# Fitting a nanobody to a helix and a strand

A helix and a neighboring β-strand form the surface that this nanobody covers on its target, an Asp23/Gls24 family envelope stress response protein from Metamycoplasma salivarium.

Target: MEIEKLNEILISTIKTIAGIVEIRTINDEKLIVEYVKNNKSVVNIKLGIVLLTNAYAKTIVEELHQQISYCLAKLNIKIKVLDVYIKGTR

Starting nanobody: QVQLVESGGGLVQAGGSLRLSCAASGSIDNIISMGWYRQAPGKQRELVAAITDLGAKLYADSVKGRFTISRDNAKNTVYLQMNSLKPGDTAVYYCNLEKLEGGDPQEYWGQGTQVTVSS

A model of the two together, with the target as the first chain:
């Protein structure tokens, strides 16, 4: 699958999660997802999120992980790294 | 009951590195997350990094690219590798473990380890 399409699928999935108000890329990257070197069945995912005030970050990240893992499993893709950066709240 | 034993704090010059360790023992089933919080004088305790049961890692943006959390599941130990330390990282660092007990979340805290970064 084209990495840009995979990124769009992940972004739209993450946007459905209550408590997340914004999704950002990190380190001046254009995408939150990349294939692991020489393996299109495994991805690394790194993103920033902005949360609602008083949202519980650990619970939101666990739900995010479950949702994207379920989505990617239908495509026979596994997650190697999931790194989430808390950019702020509003 | 859960016991958390922290180690690795100390005094270091800016730009230096430290590695914190936290070993969990006791009733350590049904873990939700393990991680590190910090509290500087006059500030609220803030999350630095955590690793969830499923293995996701979360970080405060202020430590992005400098700190890495990892876990040794066999030892129920988490590590915080702190690189490129800045004076603003000076704080007491607390290990945190969250677990389910009878379906209810419970948190456990270490006693804290001082990290001091001099300029």
């Amino acid at each position: 699958m084209e990495i840009e399409k995979l990124n769009e699928i992940l972004i739209s999935t993450i946007k459905t999660i209550a408590g997340i108000v914004e999704i950002r890329t990190i380190n001046d990257e254009k995408l939150i997802v990349e294939y692991v070197k020489n393996n299109k069945s495994v991805v690394n995912i790194k993103l920033g999120i902005v949360l609602l005030t008083n949202a519980y970050a650990k619970t939101i990240v666990e739900e995010l992980h479950q949702q994207i893992s379920y989505c990617l499993a239908k495509l026979n893709i596994k997650i190697k790294v999931l790194d989430v950066y808390i950019k702020g709240t509003r | 009951q859960v016991q958390l034993v922290e180690s690795g704090g100390g005094l270091v010059q800016a730009g230096g590195s430290l590695r914190l360790s936290c070993a969990a023992s006791g009733s350590i089933d049904n873990i939700i997350s393990m991680g590190w919080y910090r509290q500087a004088p006059g500030k609220q305790r803030e999350l630095v990094a955590a690793i969830t049961d499923l293995g996701a890692k979360l970080y405060a943006d202020s430590v992005k690219g400098r700190f890495t959390i990892s876990r040794d599941n066999a030892k129920n130990t988490v590590y915080l590798q702190m690189n490129s330390l800045k004076p603003g990282d000076t704080a007491v660092y607390y290990c945190n473990l969250e677990k389910l007990e009878g379906g209810d979340p419970q948190e456990y805290w270490g006693q804290g380890t001082q990290v001091t970064v001099s300029s």

All structures and binding changes here are computed by a model, not measured. Each mutant is built on and compared with the reference, the best design so far. Residues are numbered sequentially along each chain, not by an antibody scheme.

## Serine in place of Leu54

Problem: What does a small polar residue do at the binder's position 54, in CDR2?

Solution: Serine is predicted to leave binding about the same. Leucine rests against the target's Glu62, His65 and Gln66, while serine hydrogen-bonds to Glu62 and His65, apparently an even trade. Leucine stays.

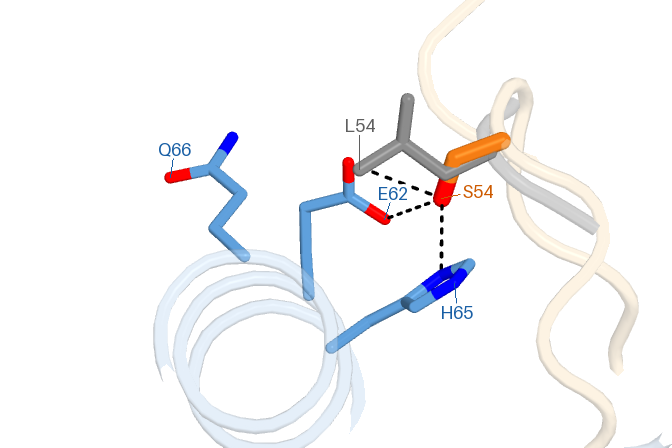
Serine (orange) in place of Leu54 (gray), with target Glu62, His65 and Gln66 (blue). The close-ups each come from a single predicted structure, whose polar contacts are dashed; the description keeps to bonds found in a majority of the models.

## Methionine in place of Ala56

Problem: How does a long, flexible side chain fare at binder position 56?

Solution: Methionine is predicted to diminish binding sharply. Alanine nestles against the target's His65 and Leu82, but the mutant cannot be placed reliably on the target. Crowding is a plausible cause, and alanine remains.

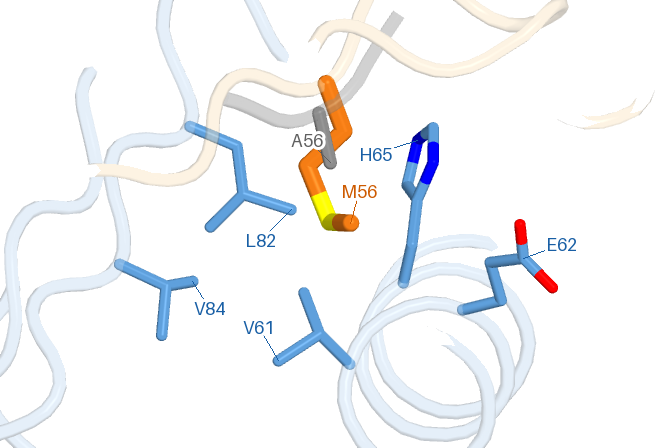
Methionine in place of Ala56, with target Val61, His65 and Leu82.

## Glycine in place of Ala56

Problem: What if this position has no side chain?

Solution: With glycine, predicted binding holds steady. A backbone hydrogen bond to target His65 replaces alanine's packing. Elsewhere, binder Glu98 gains packing against target Tyr56, and binder Glu107 forms a salt bridge with target Lys58. The reference is unchanged.

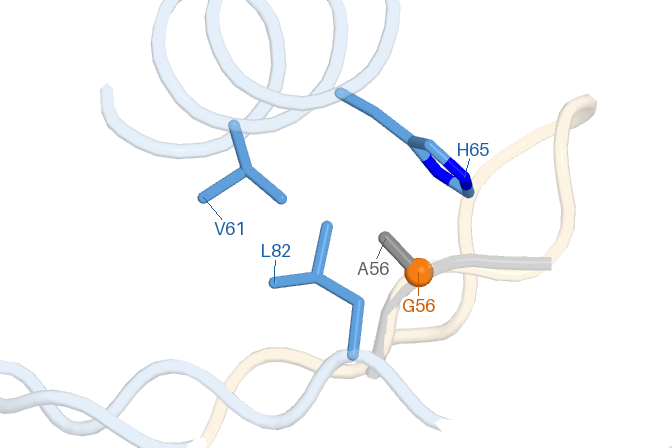
Glycine in place of Ala56, with target Val61, His65 and Leu82.

## Tyrosine in place of Ser33

Problem: What does an aromatic ring do here in the binder's CDR1?

Solution: Tyrosine is predicted to diminish binding. Serine both touches and hydrogen-bonds to the target's Lys58, whereas tyrosine only touches it. The lost bond or the added bulk may be responsible, and serine is retained.

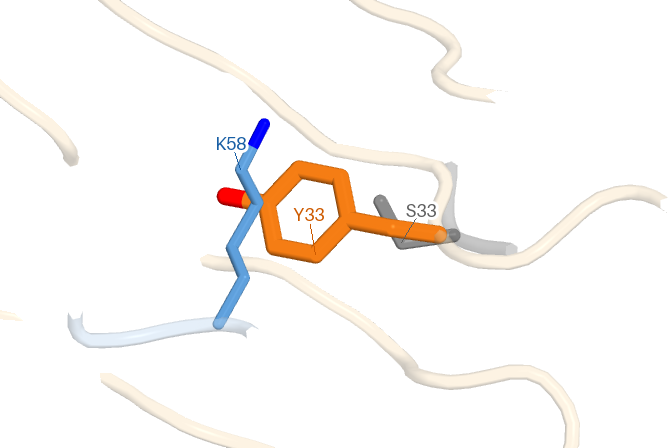
Tyrosine in place of Ser33, with target Lys58.

## Valine in place of Tyr59

Problem: How does a short, branched residue compare at binder position 59?

Solution: The prediction is that valine diminishes binding, so tyrosine stays. Backbone hydrogen bonds to target Val84 and Ile86 persist, as does contact with Tyr85, though valine probably covers that ring less fully. Around target Lys58, binder Ser33 loses its hydrogen bond and binder Glu107 gains a salt bridge.

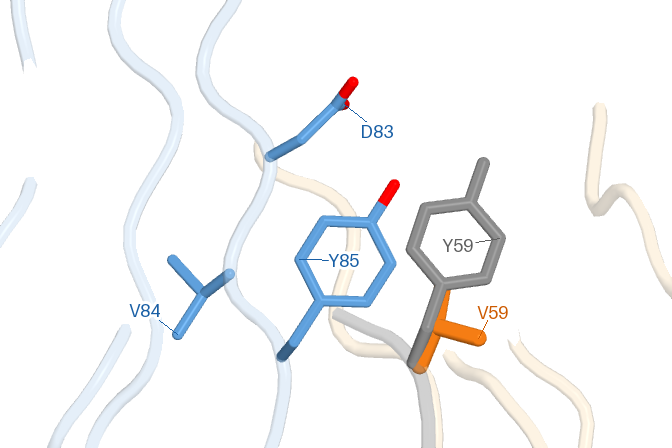
Valine in place of Tyr59, with target Asp83, Val84 and Tyr85.

## Arginine in place of Lys57

Problem: Does the kind of positive charge at binder position 57 matter?

Solution: Arginine is predicted to boost binding. Both residues pair their backbone with the target's Leu82 and Val84, but arginine adds a salt bridge to Asp83 between them. Its longer reach and broad charged tip likely suit that carboxylate. This mutant becomes the reference.

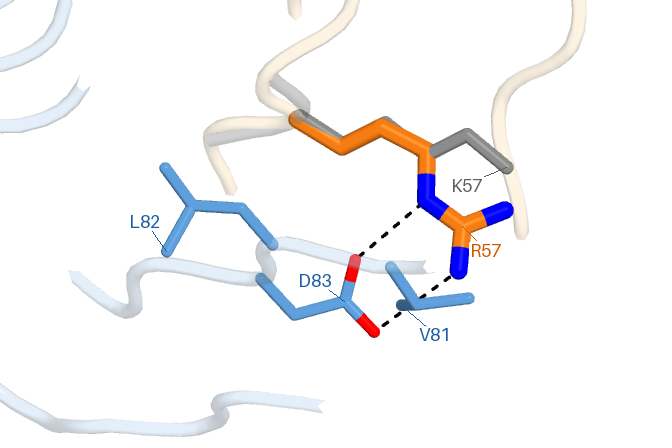
Arginine in place of Lys57, with target Val81, Leu82 and Asp83.

## Glycine in place of Arg57, proline in place of Leu58, tyrosine in place of Glu98

Problem: What happens when the binder's CDR2 and CDR3 change together?

Solution: These substitutions are predicted to diminish binding greatly, and the nanobody docks differently. Gly57 loses the strand pairing and salt bridge, only grazing target Asn54. Pro58 meets target Ala55 instead of Ala57, Lys58 and Val61. Tyr98 lies against the helix without glutamate's bonds to target Tyr56 and Lys58. Glycine and proline both tend to destabilize strands, but no single substitution can be blamed. None is kept.

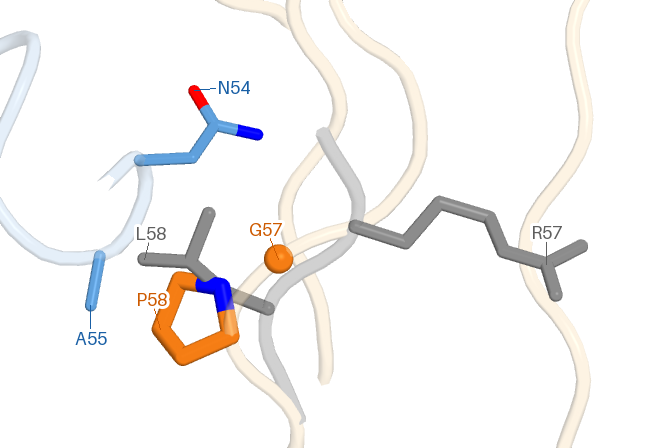
Proline in place of Leu58 and glycine in place of Arg57, with target Asn54 and Ala55 and the old binder overlaid on the new pose.

## Lysine in place of Asp53

Problem: What follows from reversing the charge at binder position 53?

Solution: Lysine is predicted to boost binding, and it joins the reference. Aspartate sits close to the target's Glu62, another negative charge. Lysine hardly contacts that glutamate, so the gain probably comes from removing repulsion.

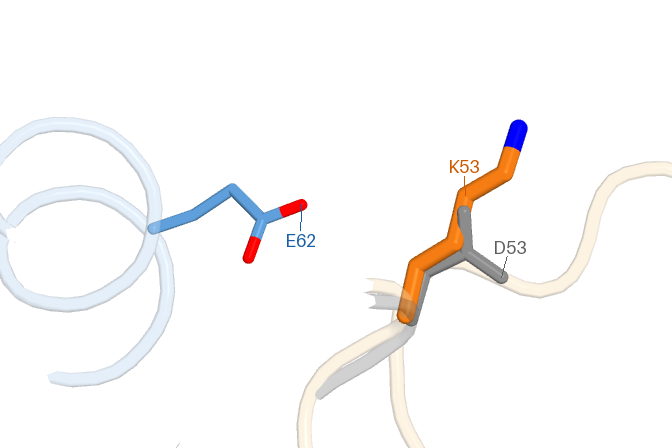
Lysine in place of Asp53, with target Glu62.

## Threonine in place of Leu54, proline in place of Gly55, phenylalanine in place of Leu58

Problem: How does the binder respond to this reshaping of CDR2?

Solution: Predicted binding diminishes steeply, and the reference stands. Thr54 hydrogen-bonds to target His65 but gives up leucine's packing on Glu62 and Gln66. Pro55 gains a backbone bond to target Leu82, which glycine only brushes. Phe58 keeps target Val61 but loses Ala57 and Lys58. Target Glu62 also loses its bond to binder Thr52 and ends up near the like-charged binder Glu98. A poorer fit to the helix seems likely, though the individual effects cannot be separated.

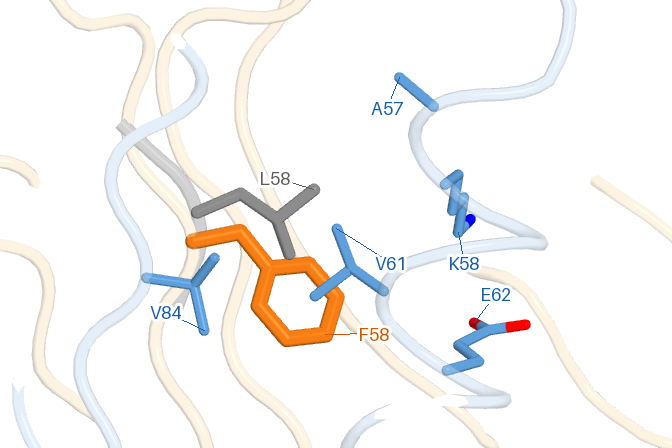
Phenylalanine in place of Leu58, with target Ala57, Lys58 and Val61.

## Asparagine in place of Ser33, serine in place of Leu54, glycine in place of Ala56

Problem: What does an amide in CDR1 do alongside smaller residues in CDR2?

Solution: Together they are predicted to boost binding, and all three enter the reference. Asn33 leans on target Lys58, which serine by now scarcely reaches. Ser54 trades some of leucine's packing for hydrogen bonds to target Glu62 and His65, while Gly56 only skims the surface that alanine rests on.

Binder Thr52, Leu58 and Tyr59 gain contact with target Val61, Ile86 and Asp83, respectively, although binder Glu107 loses a salt bridge to target Lys58. CDR2 may be settling closer. Its two substitutions are each neutral in the starting design and asparagine is untested alone, so the credit belongs to the set.

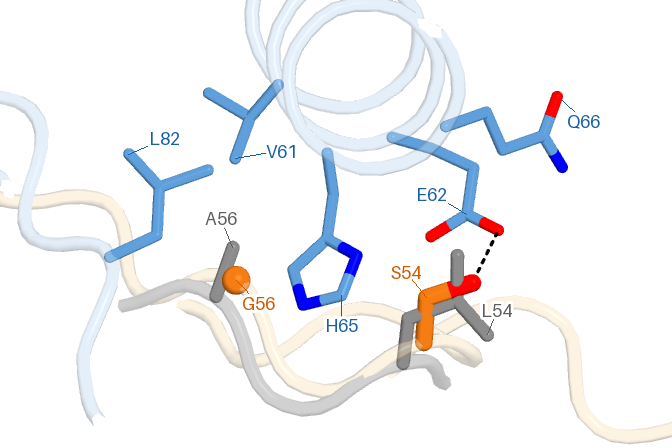
Serine in place of Leu54 and glycine in place of Ala56, with target Glu62, His65 and Leu82.

## Glutamate in place of Gly56

Problem: How does an acidic side chain fare at binder position 56?

Solution: Glutamate is predicted to diminish binding severely. Unlike glycine, it packs against target His65 and Leu82 and hydrogen-bonds to the histidine. However, binder Thr52 loses its packing on target Val61 and its bond to Glu62, and binder Ala50 leaves target Lys58. As with methionine, there seems to be too little room. Glycine stays.

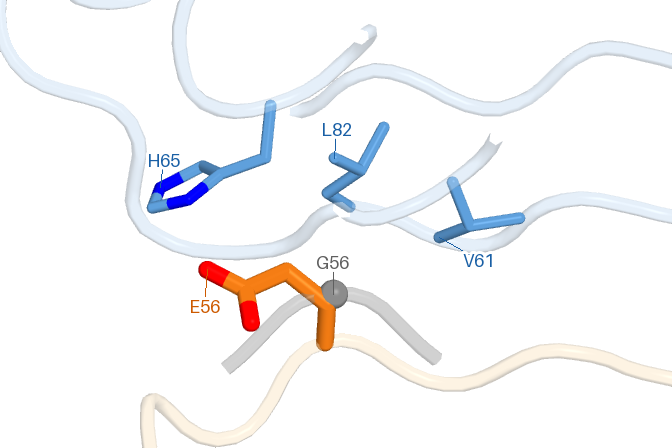
Glutamate in place of Gly56, with target Val61, His65 and Leu82.

## Tryptophan in place of Asn33, proline in place of Lys53, tryptophan in place of Tyr59

Problem: What comes of giving the binder two large rings and a proline?

Solution: The combination is predicted to diminish binding heavily and is dropped. In the reference, Asn33 touches target Lys58, Lys53 lies near target Glu62, and Tyr59 lines the target strand. The mutant yields no trustworthy docked structure, so its contacts cannot explain the loss.

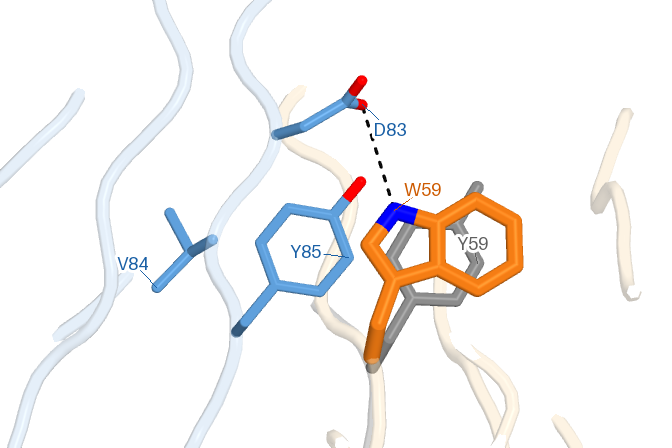
Tryptophan in place of Tyr59, with target Asp83, Val84 and Tyr85.

## Alanine in place of Glu98

Problem: What happens without this carboxylate in the binder's CDR3?

Solution: Alanine makes little difference to predicted binding. Glutamate's hydrogen bond and packing with target Tyr56 disappear, along with its salt bridge to Lys58. Binder Glu107 takes up a bridge to that lysine, which may compensate. The reference keeps Glu98.

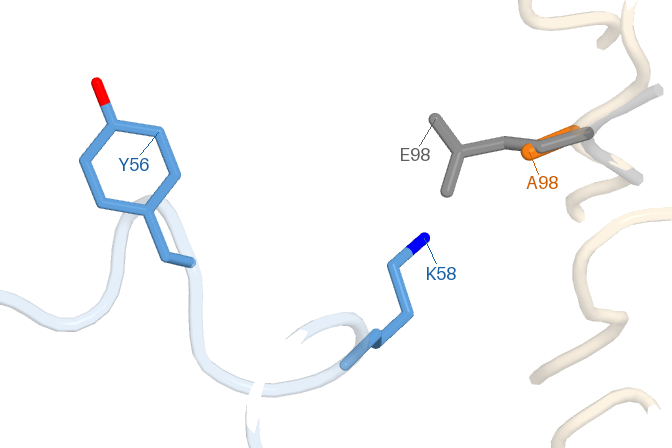
Alanine in place of Glu98, with target Tyr56 and Lys58.

## Glutamine in place of Asn33

Problem: Does the length of the amide at binder position 33 matter?

Solution: Glutamine is predicted to diminish binding, so asparagine remains. Both lie against target Lys58, and the contacts offer no clear explanation. Taken with the tyrosine mutant, the result suggests a preference for short side chains.

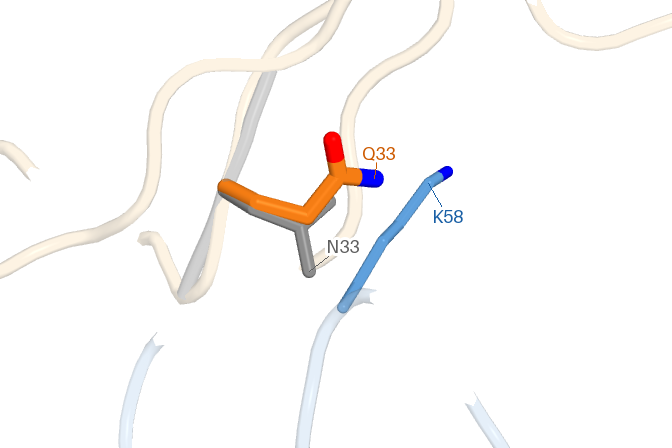
Glutamine in place of Asn33, with target Lys58.

## Isoleucine in place of Tyr59

Problem: How does a bulky aliphatic residue compare with the binder's tyrosine?

Solution: With isoleucine, modelled binding diminishes. It still touches target Asp83 and Tyr85 and pairs with Val84, but the backbone bond to Ile86 is gone. Binder Glu98 also parts from target Tyr56. The ring may help keep the strands aligned, and it is retained.

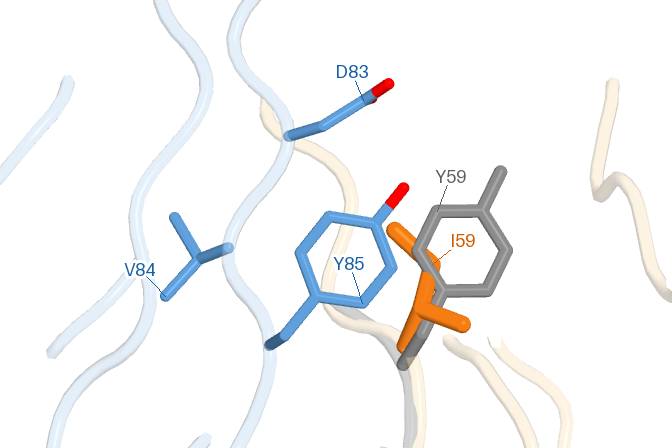
Isoleucine in place of Tyr59, with target Asp83, Val84 and Tyr85.

## Asparagine in place of Thr52

Problem: What does a different polar group do at binder position 52?

Solution: Asparagine is predicted to diminish binding by a wide margin. It hydrogen-bonds to target Glu62 and His65 but lacks threonine's packing on Val61 and Glu62. Nearby, binder Ser54 loses its own bonds to target Glu62 and His65, suggesting that the amide disrupts a shared network. Threonine stays.

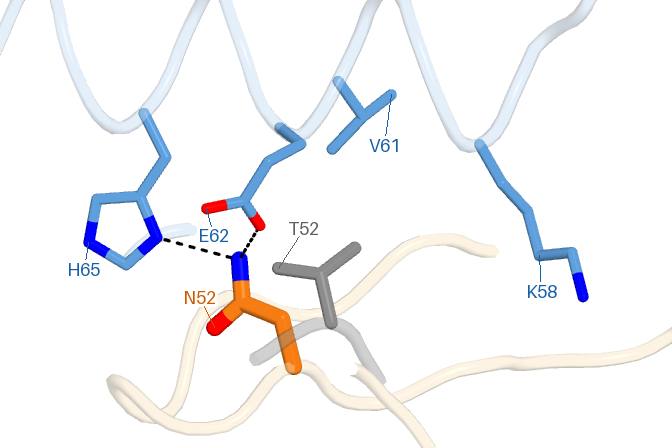
Asparagine in place of Thr52, with target Val61, Glu62 and His65.

## Histidine in place of Tyr59

Problem: How does another aromatic ring fare at binder position 59?

Solution: Histidine is predicted to diminish binding and is not adopted. It preserves the backbone bonds to target Val84 and Ile86 and the contact with Tyr85, but no longer rests on Asp83. Like valine and isoleucine, it may offer too little surface.

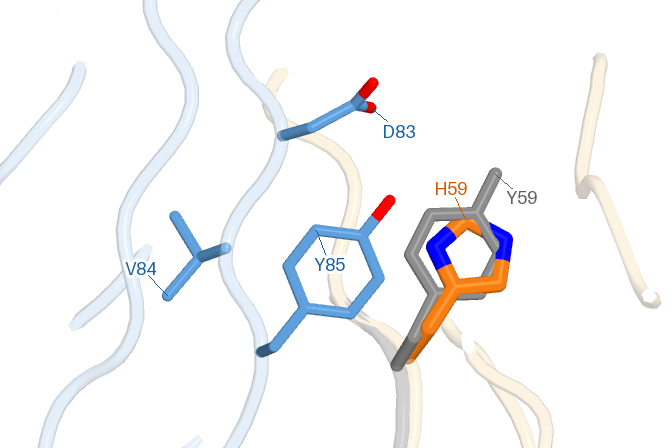
Histidine in place of Tyr59, with target Asp83, Val84 and Tyr85.

## The resulting design

Best design overall: QVQLVESGGGLVQAGGSLRLSCAASGSIDNIINMGWYRQAPGKQRELVAAITKSGGRLYADSVKGRFTISRDNAKNTVYLQMNSLKPGDTAVYYCNLEKLEGGDPQEYWGQGTQVTVSS

It carries asparagine in place of Ser33, lysine in place of Asp53, serine in place of Leu54, glycine in place of Ala56 and arginine in place of Lys57. Together these are predicted to boost binding greatly over the starting nanobody, and the interface is modelled with confidence.

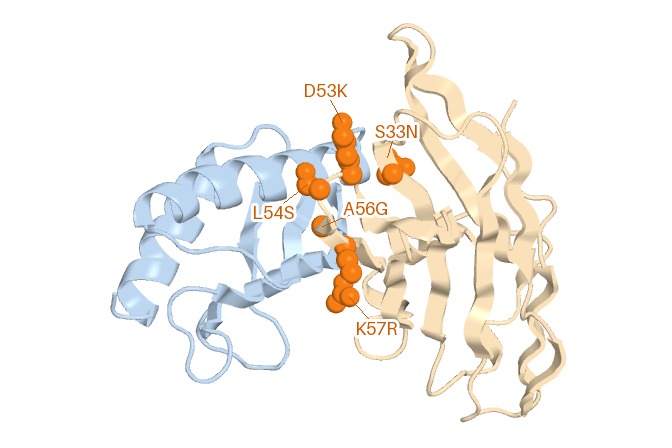
The final complex, with the target pale blue, the binder pale orange and the side chains that differ from the start as orange spheres.

## What this target wants from a binder

Along the target strand, the predictions favor backbone pairing through binder positions 57 and 59, with arginine at 57 to meet target Asp83 and tyrosine at 59 to lie against target Tyr85. Between them, binder Leu58 supplies hydrophobic contact with both helix and strand, and farther along, binder Asp61 forms a salt bridge with target Lys87.

Against the helix, they favor compact binder residues: threonine at 52, serine at 54 in combination with glycine at 56, and a short polar side chain at 33. At 53, near target Glu62, lysine is preferred to aspartate. Target Lys58 takes hydrogen bonds from binder Tyr37 and Asn96, plus a salt bridge that either Glu98 or Glu107 seems able to supply.

The predictions argue against long side chains at binder positions 33 and 56, smaller replacements for Tyr59, and combinations that break the strand pairing. They also disfavor new hydrogen bonds that come at the cost of the contacts around binder Thr52 and Ser54.